# Antibody Fv designs against an ANTAR domain-containing response regulator

The target is an ANTAR domain-containing response regulator from unclassified Mesotoga.

Target sequence (residues written without a prefix): MDNSLNILIAEDEYIVLRGLKETLIGLGHNVIGEAMDGETFVKLALEKDPDLLIVDINLPALSGIEAIERIGKVKLVPSIIVTGYSSEETVKRANSAG

Starting Fv (heavy chain H: and light chain L:, each numbered sequentially): VH: QVQLQQSRAELARPGASVKMSCKASGYTFTKYNMQWVKQRPGQALEWIGYILPANGKSKNNQKFKDKATLTADKSSSTAYMQLSSLTSDDSAVYYCARLGANNVYWGQGTTLTVSS VL: DIVLTQSPAILSVTPGDSVSLSCRASQSVLIFLHWYQQRSHESPRLLITYASTLASGIPSRFSGNGSGTDFTLNINSVETEDFGMYFCQQFYDVPYTFGGGTKLEIK

Modelled complex:
Amino acid sequence: MDNSLNILIAEDEYIVLRGLKETLIGLGHNVIGEAMDGETFVKLALEKDPDLLIVDINLPALSGIEAIERIGKVKLVPSIIVTGYSSEETVKRANSAG
Amino acid sequence: QVQLQQSRAELARPGASVKMSCKASGYTFTKYNMQWVKQRPGQALEWIGYILPANGKSKNNQKFKDKATLTADKSSSTAYMQLSSLTSDDSAVYYCARLGANNVYWGQGTTLTVSS
Amino acid sequence: DIVLTQSPAILSVTPGDSVSLSCRASQSVLIFLHWYQQRSHESPRLLITYASTLASGIPSRFSGNGSGTDFTLNINSVETEDFGMYFCQQFYDVPYTFGGGTKLEIK
């Protein structure tokens, strides 16, 4: 548990989002929020205290990059930007971070 | 709780520089950017810029690019703003503020009076 | 820069009246809008964040709505402590600009 992270995730496809969440939980991490668009993602990131952000580059309203840029003007949170590759690769990168 | 304590009122002459402070407590100073805001009497608030204490990087509103220099000291959890080449237009109350979470936290303000 | 235009500049009311204050942005700011109250010689006090979320400790007679470019602050049954200045601020993109304010004064 000392390597458990509080993670906020964003992905616009529900099945992908659910799969990523389940995988991260199975590895001992906490998914403290999830979003399917950039606007909700920024709101959750500013409201909560995440250790790591995992965000798809393609999100409705705001892209993943635009969302990360806006969050970074307020607070410092490490981030992984996903370009449509498998959730397995994303999970490996999250574990490397923590 | 989160508290931002600003330095005392300043009186300065035209052409001088002043440096005012904002001491933070009740949160991890290096996790959040510190914002600075100007308010002249009876006027709207103006956003000056922010400083990221973790690495010392800052971003100023273009209007204040050559006027305000933003710095931070991690060891004392204190942000600073230096105003240079003062004119009467710089007479105002200056606030530090931290955006975040569900709240914005404001300092009490530092009044600067520039007179000859 | 994103310009916020507040109207009216001055709103004169009697305690017990309900009022609406307007803030219009020159481009979409999504939901990233704050409303503040500022009394004489005090720091701004956050009332509403994310256009419609009531800040901690703020009475429920305050509410906000809107998204994109058009935003409204509502005060249901104004109390004597509510008189003062009200500002909107967008936090969508830097510079995080403010509106010019609406003064709420006793009629």
């Amino acid at each position: 548990m000392d390597n458990s992270l509080n993670i906020l995730i964003a992905e616009d496809e529900y099945i992908v989002l659910r799969g990523l969440k389940e995988t991260l939980i199975g590895l001992g991490h906490n998914v403290i929020g999830e979003a399917m668009d950039g606007e909700t993602f920024v709101k959750l990131a500013l409201e909560k205290d995440p250790d790591l952000l995992i965000v798809d580059i393609n999100l409705p309203a705001l892209s993943g990059i635009e969302a990360i840029e806006r969050i970074g003007k307020v607070k410092l949170v490490p981030s992984i930007i996903v370009t449509g590759y498998s959730s397995e690769e994303t999970v490996k990168r999250a574990n490397s971070a923590g | 709780q989160v508290q931002l304590q600003q330095s005392r009122a300043e009186l300065a002459r035209p052409g001088a520089s002043v440096k005012m402070s904002c001491k933070a407590s009740g949160y991890t100073f290096t996790k959040y950017n510190m914002q600075w805001v100007k308010q002249r009497p009876g006027q709207a608030l103006e956003w000056i810029g922010y400083i990221l204490p973790a690495n010392g990087k800052s971003k100023n509103n273009q209007k204040f690019k050559d006027k305000a220099t933003l710095t931070a000291d991690k060891s004392s959890s204190t942000a600073y703003m230096q105003l240079s080449s003062l004119t009467s237009d710089d007479s105002a109350v200056y606030y530090c503020a931290r955006l975040g979470a569900n709240n914005v936290y404001w300092g009490q303000g530092t009044t600067l009076t520039v007179s000859s | 820069d994103i310009v916020l235009t507040q109207s009216p500049a001055i709103l004169s009311v009697t305690p017990g009246d309900s009022v609406s204050l307007s803030c219009r942005a020159s481009q979409s700011v999504l939901i990233f809008l704050h409303w503040y109250q500022q009394r004489s010689h005090e720091s701004p006090r956050l009332l509403i964040t994310y256009a419609s979320t009531l800040a901690s400790g703020i009475p429920s007679r305050f509410s906000g709505n809107g998204s994109g470019t058009d935003f409204t602050l509502n005060i249901n049954s104004v109390e004597t402590e509510d008189f003062g200045m009200y500002f909107c601020q967008q936090f969508y993109d830097v510079p995080y600009t403010f509106g010019g304010g609406t003064k709420l004064e006793i009629k």

All structures and outcomes here are computational predictions, and none has been measured in an experiment.

## The heavy chain at Lys73 and Val74

What does H:Leu99Gln do to the starting design? The candidate ranks lower, and the starting design remains the running best. H:Leu99, in CDR-H3, rests against the target's Val74. With glutamine, no binding mode is predicted reliably, so the new contacts are unknown. Losing a nonpolar contact may be costly in these particular surroundings.

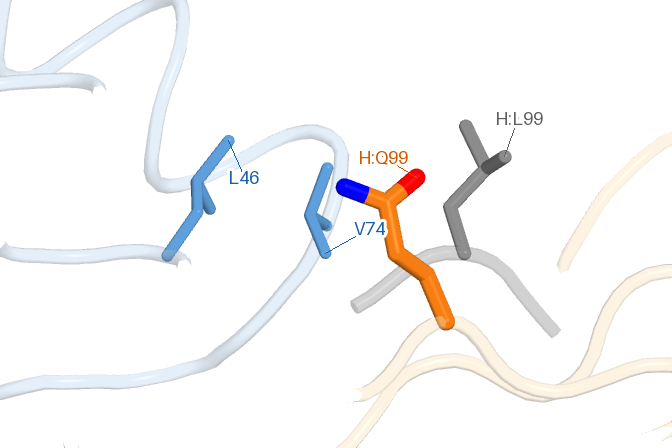
H:Leu99Gln near Leu46 and Val74, with the old side chain in gray, the new one in orange and target residues in blue. In every panel, a dashed line is a polar contact in that particular model; the text counts only contacts that most of the models share.

How does H:Leu99Tyr fare at the same position? It scores far below the running best. The leucine's contact with Val74 gives way to a complex that cannot be modelled with confidence. A rigid aromatic ring may be too bulky for the space beside the valine.

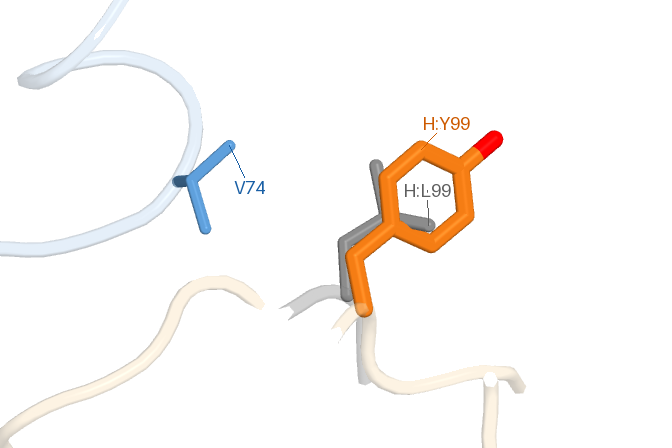
H:Leu99Tyr beside Val74.

What happens with H:Tyr50Lys in CDR-H2? The modelled interaction gets much weaker. The tyrosine lies against Lys73, whereas the lysine variant has no dependable placement. A positive charge next to the target's own lysine is a plausible source of repulsion.

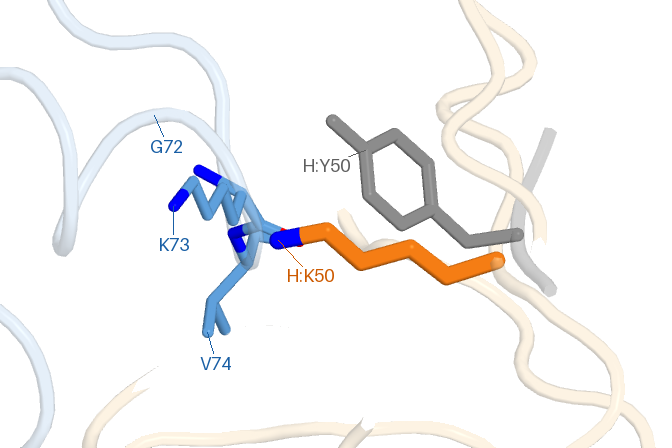
H:Tyr50Lys near Gly72, Lys73 and Val74, with the variant laid onto the earlier design's pose.

And H:Asn33Val in CDR-H1? This candidate ranks far lower. H:Asn33 hydrogen-bonds to the backbone of Gly72 and Lys73, touches Lys73 and Val74, and forms a backbone-to-backbone hydrogen bond with Val74. The valine variant's position is uncertain, but its side chain cannot hydrogen-bond, so it probably leaves this stretch of target backbone without a polar partner.

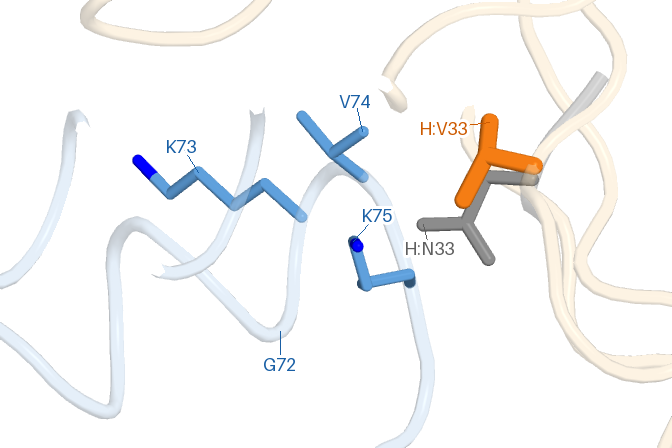
H:Asn33Val alongside Gly72, Lys73, Val74 and Lys75.

## The light chain at Glu39, Val42 and Arg70

What is the effect of L:Phe32Tyr? The candidate scores far below the running best. In CDR-L1, the phenylalanine sits against Glu39 and Val42 on a target helix, and adding a hydroxyl leaves no trustworthy model of the complex. The ring may fit so closely that a polar group at its tip finds neither room nor a partner.

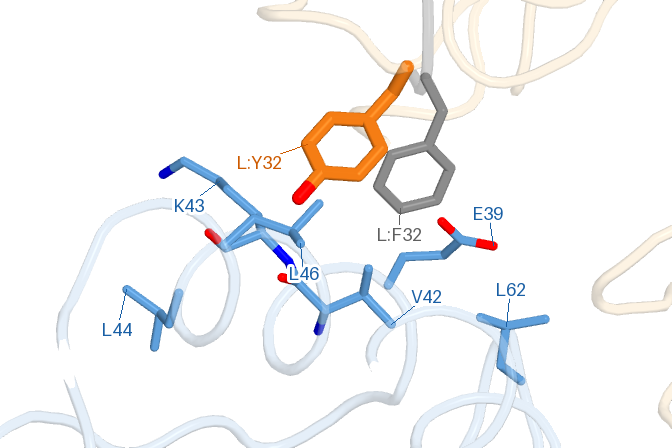
L:Phe32Tyr with Glu39, Val42, Lys43, Leu44, Leu46 and Leu62.

Where does L:Tyr92Trp in CDR-L3 rank? It comes out about level, and the starting design stays. Like the tyrosine, tryptophan touches Leu62 and Arg70 and keeps the hydrogen bond from its backbone to Arg70, though the tyrosine's other hydrogen bond to Arg70 disappears. Nearby, L:Ile31 gains contact with Lys43 while L:Leu30 loses Leu62. Aromatic surface seems to matter more here than the hydroxyl.

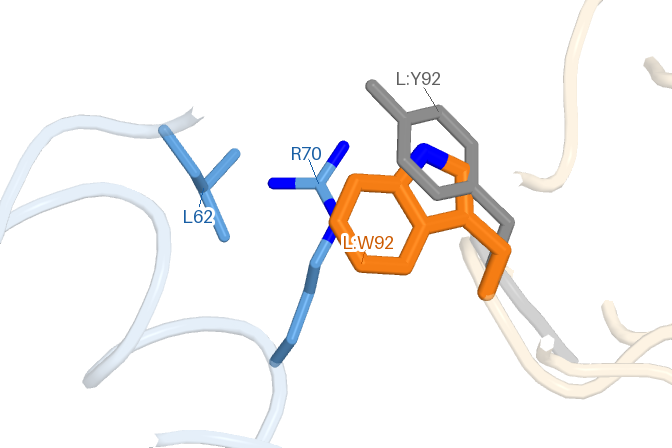
L:Tyr92Trp beside Leu62 and Arg70.

## Both chains along Arg70 to Val74

What comes of H:Tyr50Leu/L:Tyr96Phe? The modelled interaction gets stronger, and this candidate becomes the running best. H:Leu50 keeps the contact with Lys73. In CDR-L3, L:Tyr96 only grazes Arg70, Lys73 and Val74, whereas L:Phe96 settles against Lys73. Elsewhere, H:Asn102 and L:Tyr50 gain hydrogen bonds to the Glu47 backbone and L:Ile31 reaches Lys43, while L:Asp93 loses its salt bridge with Lys73.

Lysine has a long hydrocarbon stem, and two nonpolar neighbors may suit it well enough to offset the lost charge pair. Because the substitutions arrive together, neither can be credited alone.

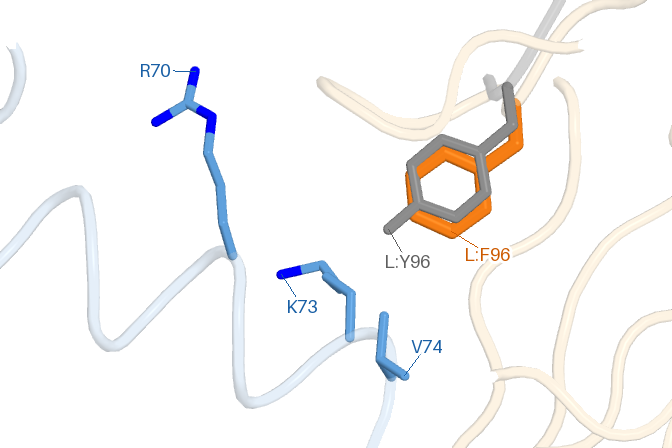
The L:Tyr96Phe substitution with Arg70, Lys73 and Val74.

How does H:Asn33Trp compare with this running best? It scores far below. The asparagine's hydrogen bonds along Gly72 to Val74 are exchanged for a complex too uncertain to interpret. With valine and tryptophan both faring poorly, the site appears to favor a compact polar amide that can approach the target backbone.

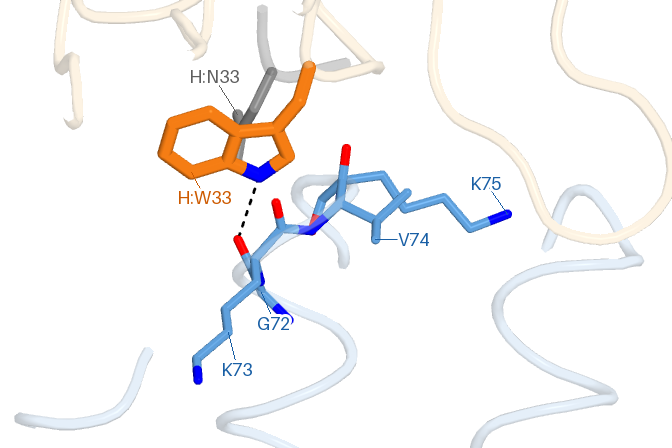
H:Asn33Trp alongside Gly72, Lys73, Val74 and Lys75.

What about L:Tyr92Ala? The modelled interaction becomes much weaker. In the running best, the tyrosine lies against Arg70 and hydrogen-bonds to it through its own backbone; with alanine, the Fv finds no convincing position. Alanine retains the backbone groups and tryptophan is tolerated, so the likely loss is the broad ring against the arginine.

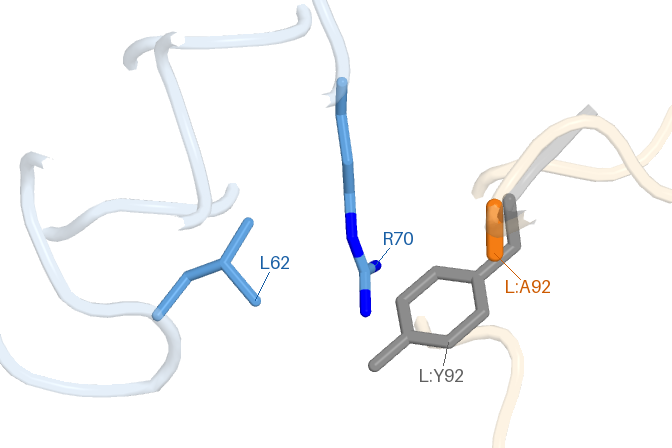
L:Tyr92Ala near Leu62 and Arg70.

## Around Leu46, Glu47 and Lys75

How does the interface respond to H:Asn102Asp in CDR-H3? The candidate ranks lower. The asparagine touches Glu47 and hydrogen-bonds to its backbone, but aspartate keeps no consistent contact with the target. The contact of L:Ile31 with Lys43 and the hydrogen bond from L:Tyr50 to Glu47 also go. Aspartate lacks the amide's hydrogen-bond donor and brings a negative charge toward a glutamate, either of which could explain the retreat.

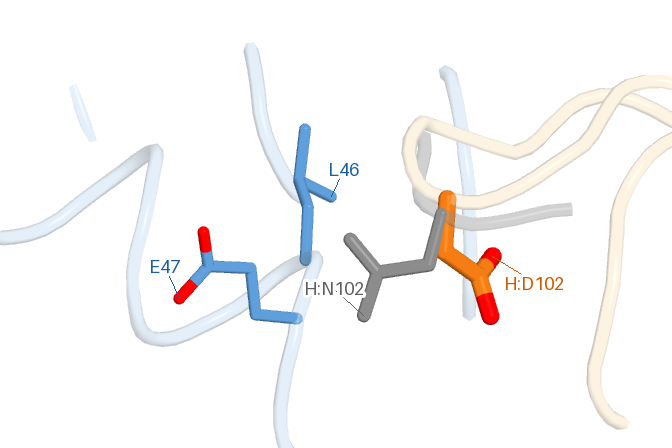
H:Asn102Asp near Leu46 and Glu47.

What does H:Tyr32Ser/L:Phe91Ile bring? It scores far below the running best. H:Tyr32 normally lies against Lys75 and L:Phe91 against Leu46, and the double variant gives no reliable arrangement. Both substitutions replace a ring with something smaller, probably reducing surface contact, but their separate effects cannot be told apart.

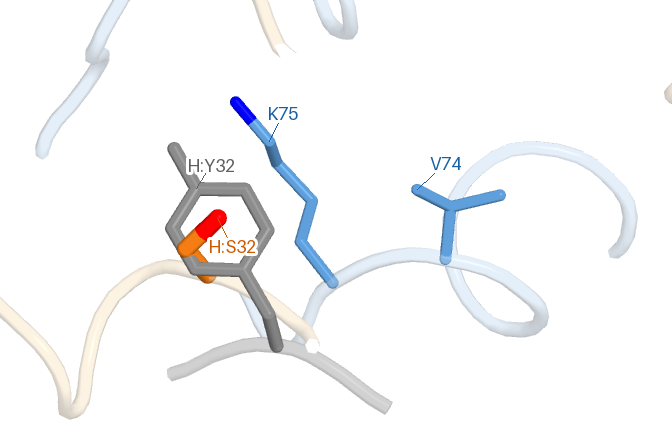
The H:Tyr32Ser substitution near Val74 and Lys75.

## CDR-H2 and CDR-H3

What does H:Leu99Gln do in a design carrying H:Tyr50Leu/L:Tyr96Phe? The modelled interaction gets much stronger, making this the running best. Glutamine touches Val74 just as leucine does. Around it, H:Leu52 gains contact with Leu76, H:Ala101 shifts from Leu46 to Glu47, and H:Asn102 loses both its contact and its hydrogen bond with Glu47.

These exchanges do not readily explain so large a gain. The same substitution ranks lower in the starting design, so its value appears to depend on the changes at H:50 and L:96, which lie against neighboring Lys73. A substitution rejected in one setting can deserve another test once its surroundings change.

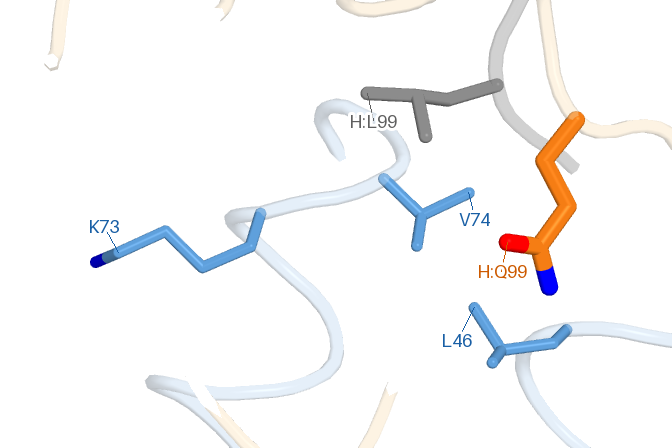
H:Leu99Gln with Leu46, Lys73 and Val74.

Where does H:Leu52Gln in CDR-H2 land? It scores above the running best and takes its place. The leucine's contact with Leu76 is traded for a hydrogen bond from glutamine to the Gly72 backbone. Glutamine's reach and amide plausibly suit this part of the target, where H:Asn33 already engages the backbone in a similar way.

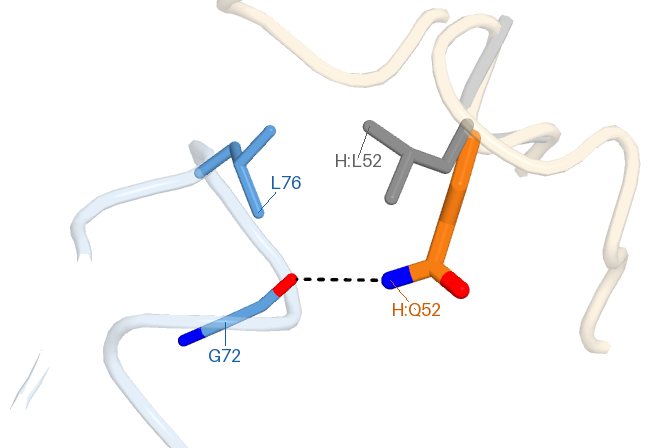
H:Leu52Gln near Gly72 and Leu76.

What follows from H:Gln99Pro? The candidate ranks far lower, so glutamine stays. Proline still touches Val74, H:Ala101 regains Leu46, and L:Tyr50 gains a hydrogen bond to the Lys43 backbone. The contacts therefore do not account for the drop. Proline restricts the backbone and removes its hydrogen-bond donor, which may strain CDR-H3.

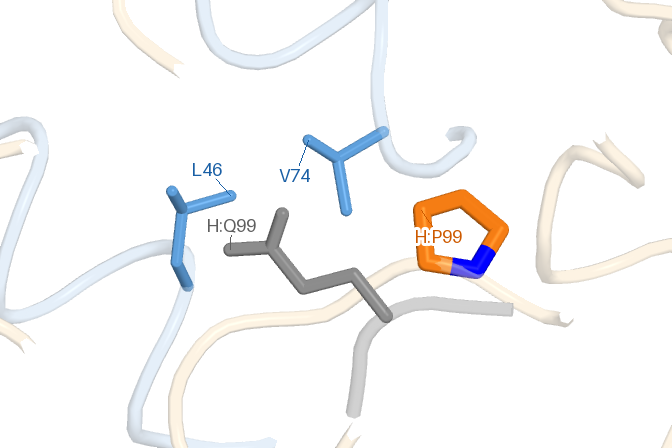
H:Gln99Pro near Leu46 and Val74.

What is the result of H:Lys57Ala? The ranking is essentially unchanged, and the substitution is not carried forward. Neither lysine nor alanine at this CDR-H2 position makes a lasting contact with the target, which fits the lack of effect.

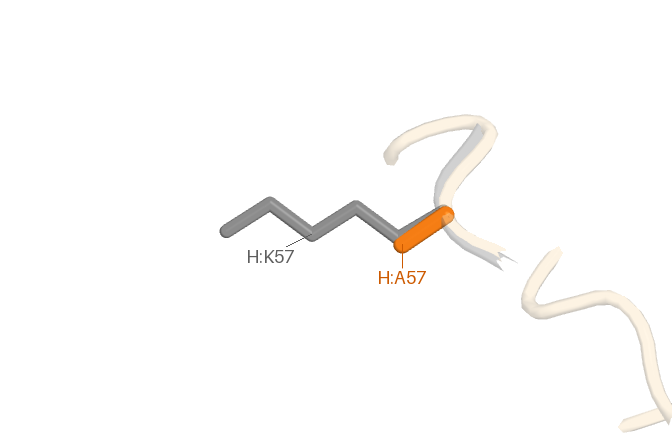
H:Lys57Ala, with no target residue close enough to be drawn.

How does H:Ala101Val do in CDR-H3? It scores below the running best, which keeps its alanine. Both residues touch Glu47, so the contacts offer no clear reason. A branched side chain may crowd the loop or sit less comfortably beside the charged glutamate.

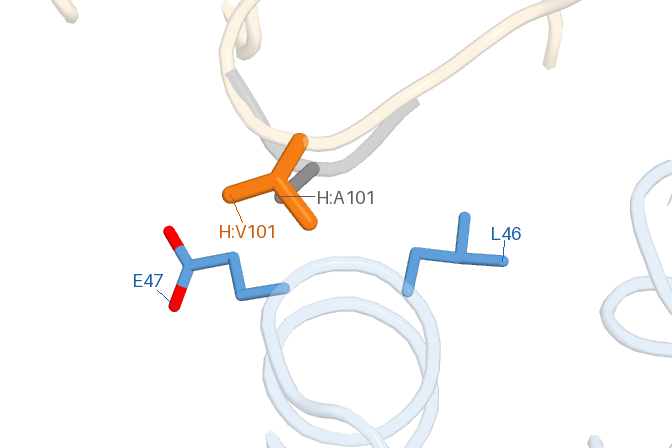
H:Ala101Val near Leu46 and Glu47.

## The interface as a whole

Which design ranks highest overall? It is the one carrying H:Tyr50Leu/H:Leu52Gln/H:Leu99Gln/L:Tyr96Phe, which scores far above the start and has a confidently predicted interface.

Final sequence: VH: QVQLQQSRAELARPGASVKMSCKASGYTFTKYNMQWVKQRPGQALEWIGLIQPANGKSKNNQKFKDKATLTADKSSSTAYMQLSSLTSDDSAVYYCARQGANNVYWGQGTTLTVSS VL: DIVLTQSPAILSVTPGDSVSLSCRASQSVLIFLHWYQQRSHESPRLLITYASTLASGIPSRFSGNGSGTDFTLNINSVETEDFGMYFCQQFYDVPFTFGGGTKLEIK

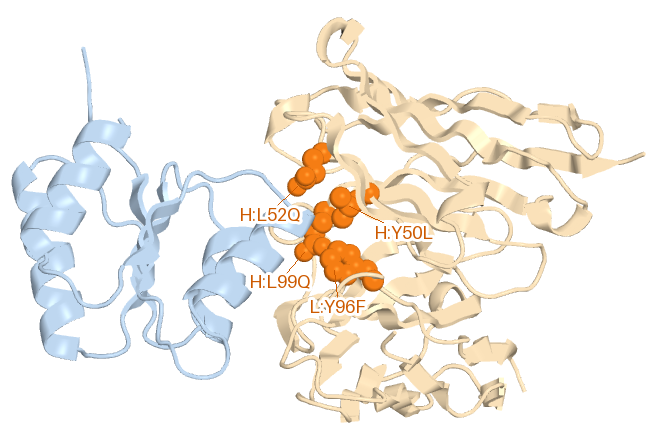
The whole final complex, with the target in pale blue, the binder in pale orange and the side chains that differ from the start as orange spheres.

What does this target want from a binder? Along Gly72 to Val74, the predictions favor amides that reach the backbone, at H:Asn33 and H:Gln52, and nonpolar neighbors for Lys73, with H:Leu50 and L:Phe96 as a pair. With that pair present, glutamine is the preferred residue tried at H:99, against Val74.

Elsewhere they favor phenylalanine at L:32 against Glu39 and Val42, a large aromatic at L:92 against Leu62 and Arg70, and a small residue at H:101 beside Glu47. The rings of H:Tyr32 and L:Phe91 appear worth keeping, though they are tested only together. H:Lys31 retains its salt bridge with Asp49 but is never varied.

The predictions disfavor a positive charge at H:50 near Lys73, a negative charge at H:102 near Glu47, valine or tryptophan at H:33, tyrosine or proline at H:99, a hydroxyl on the L:32 ring, and trimming L:92 to alanine.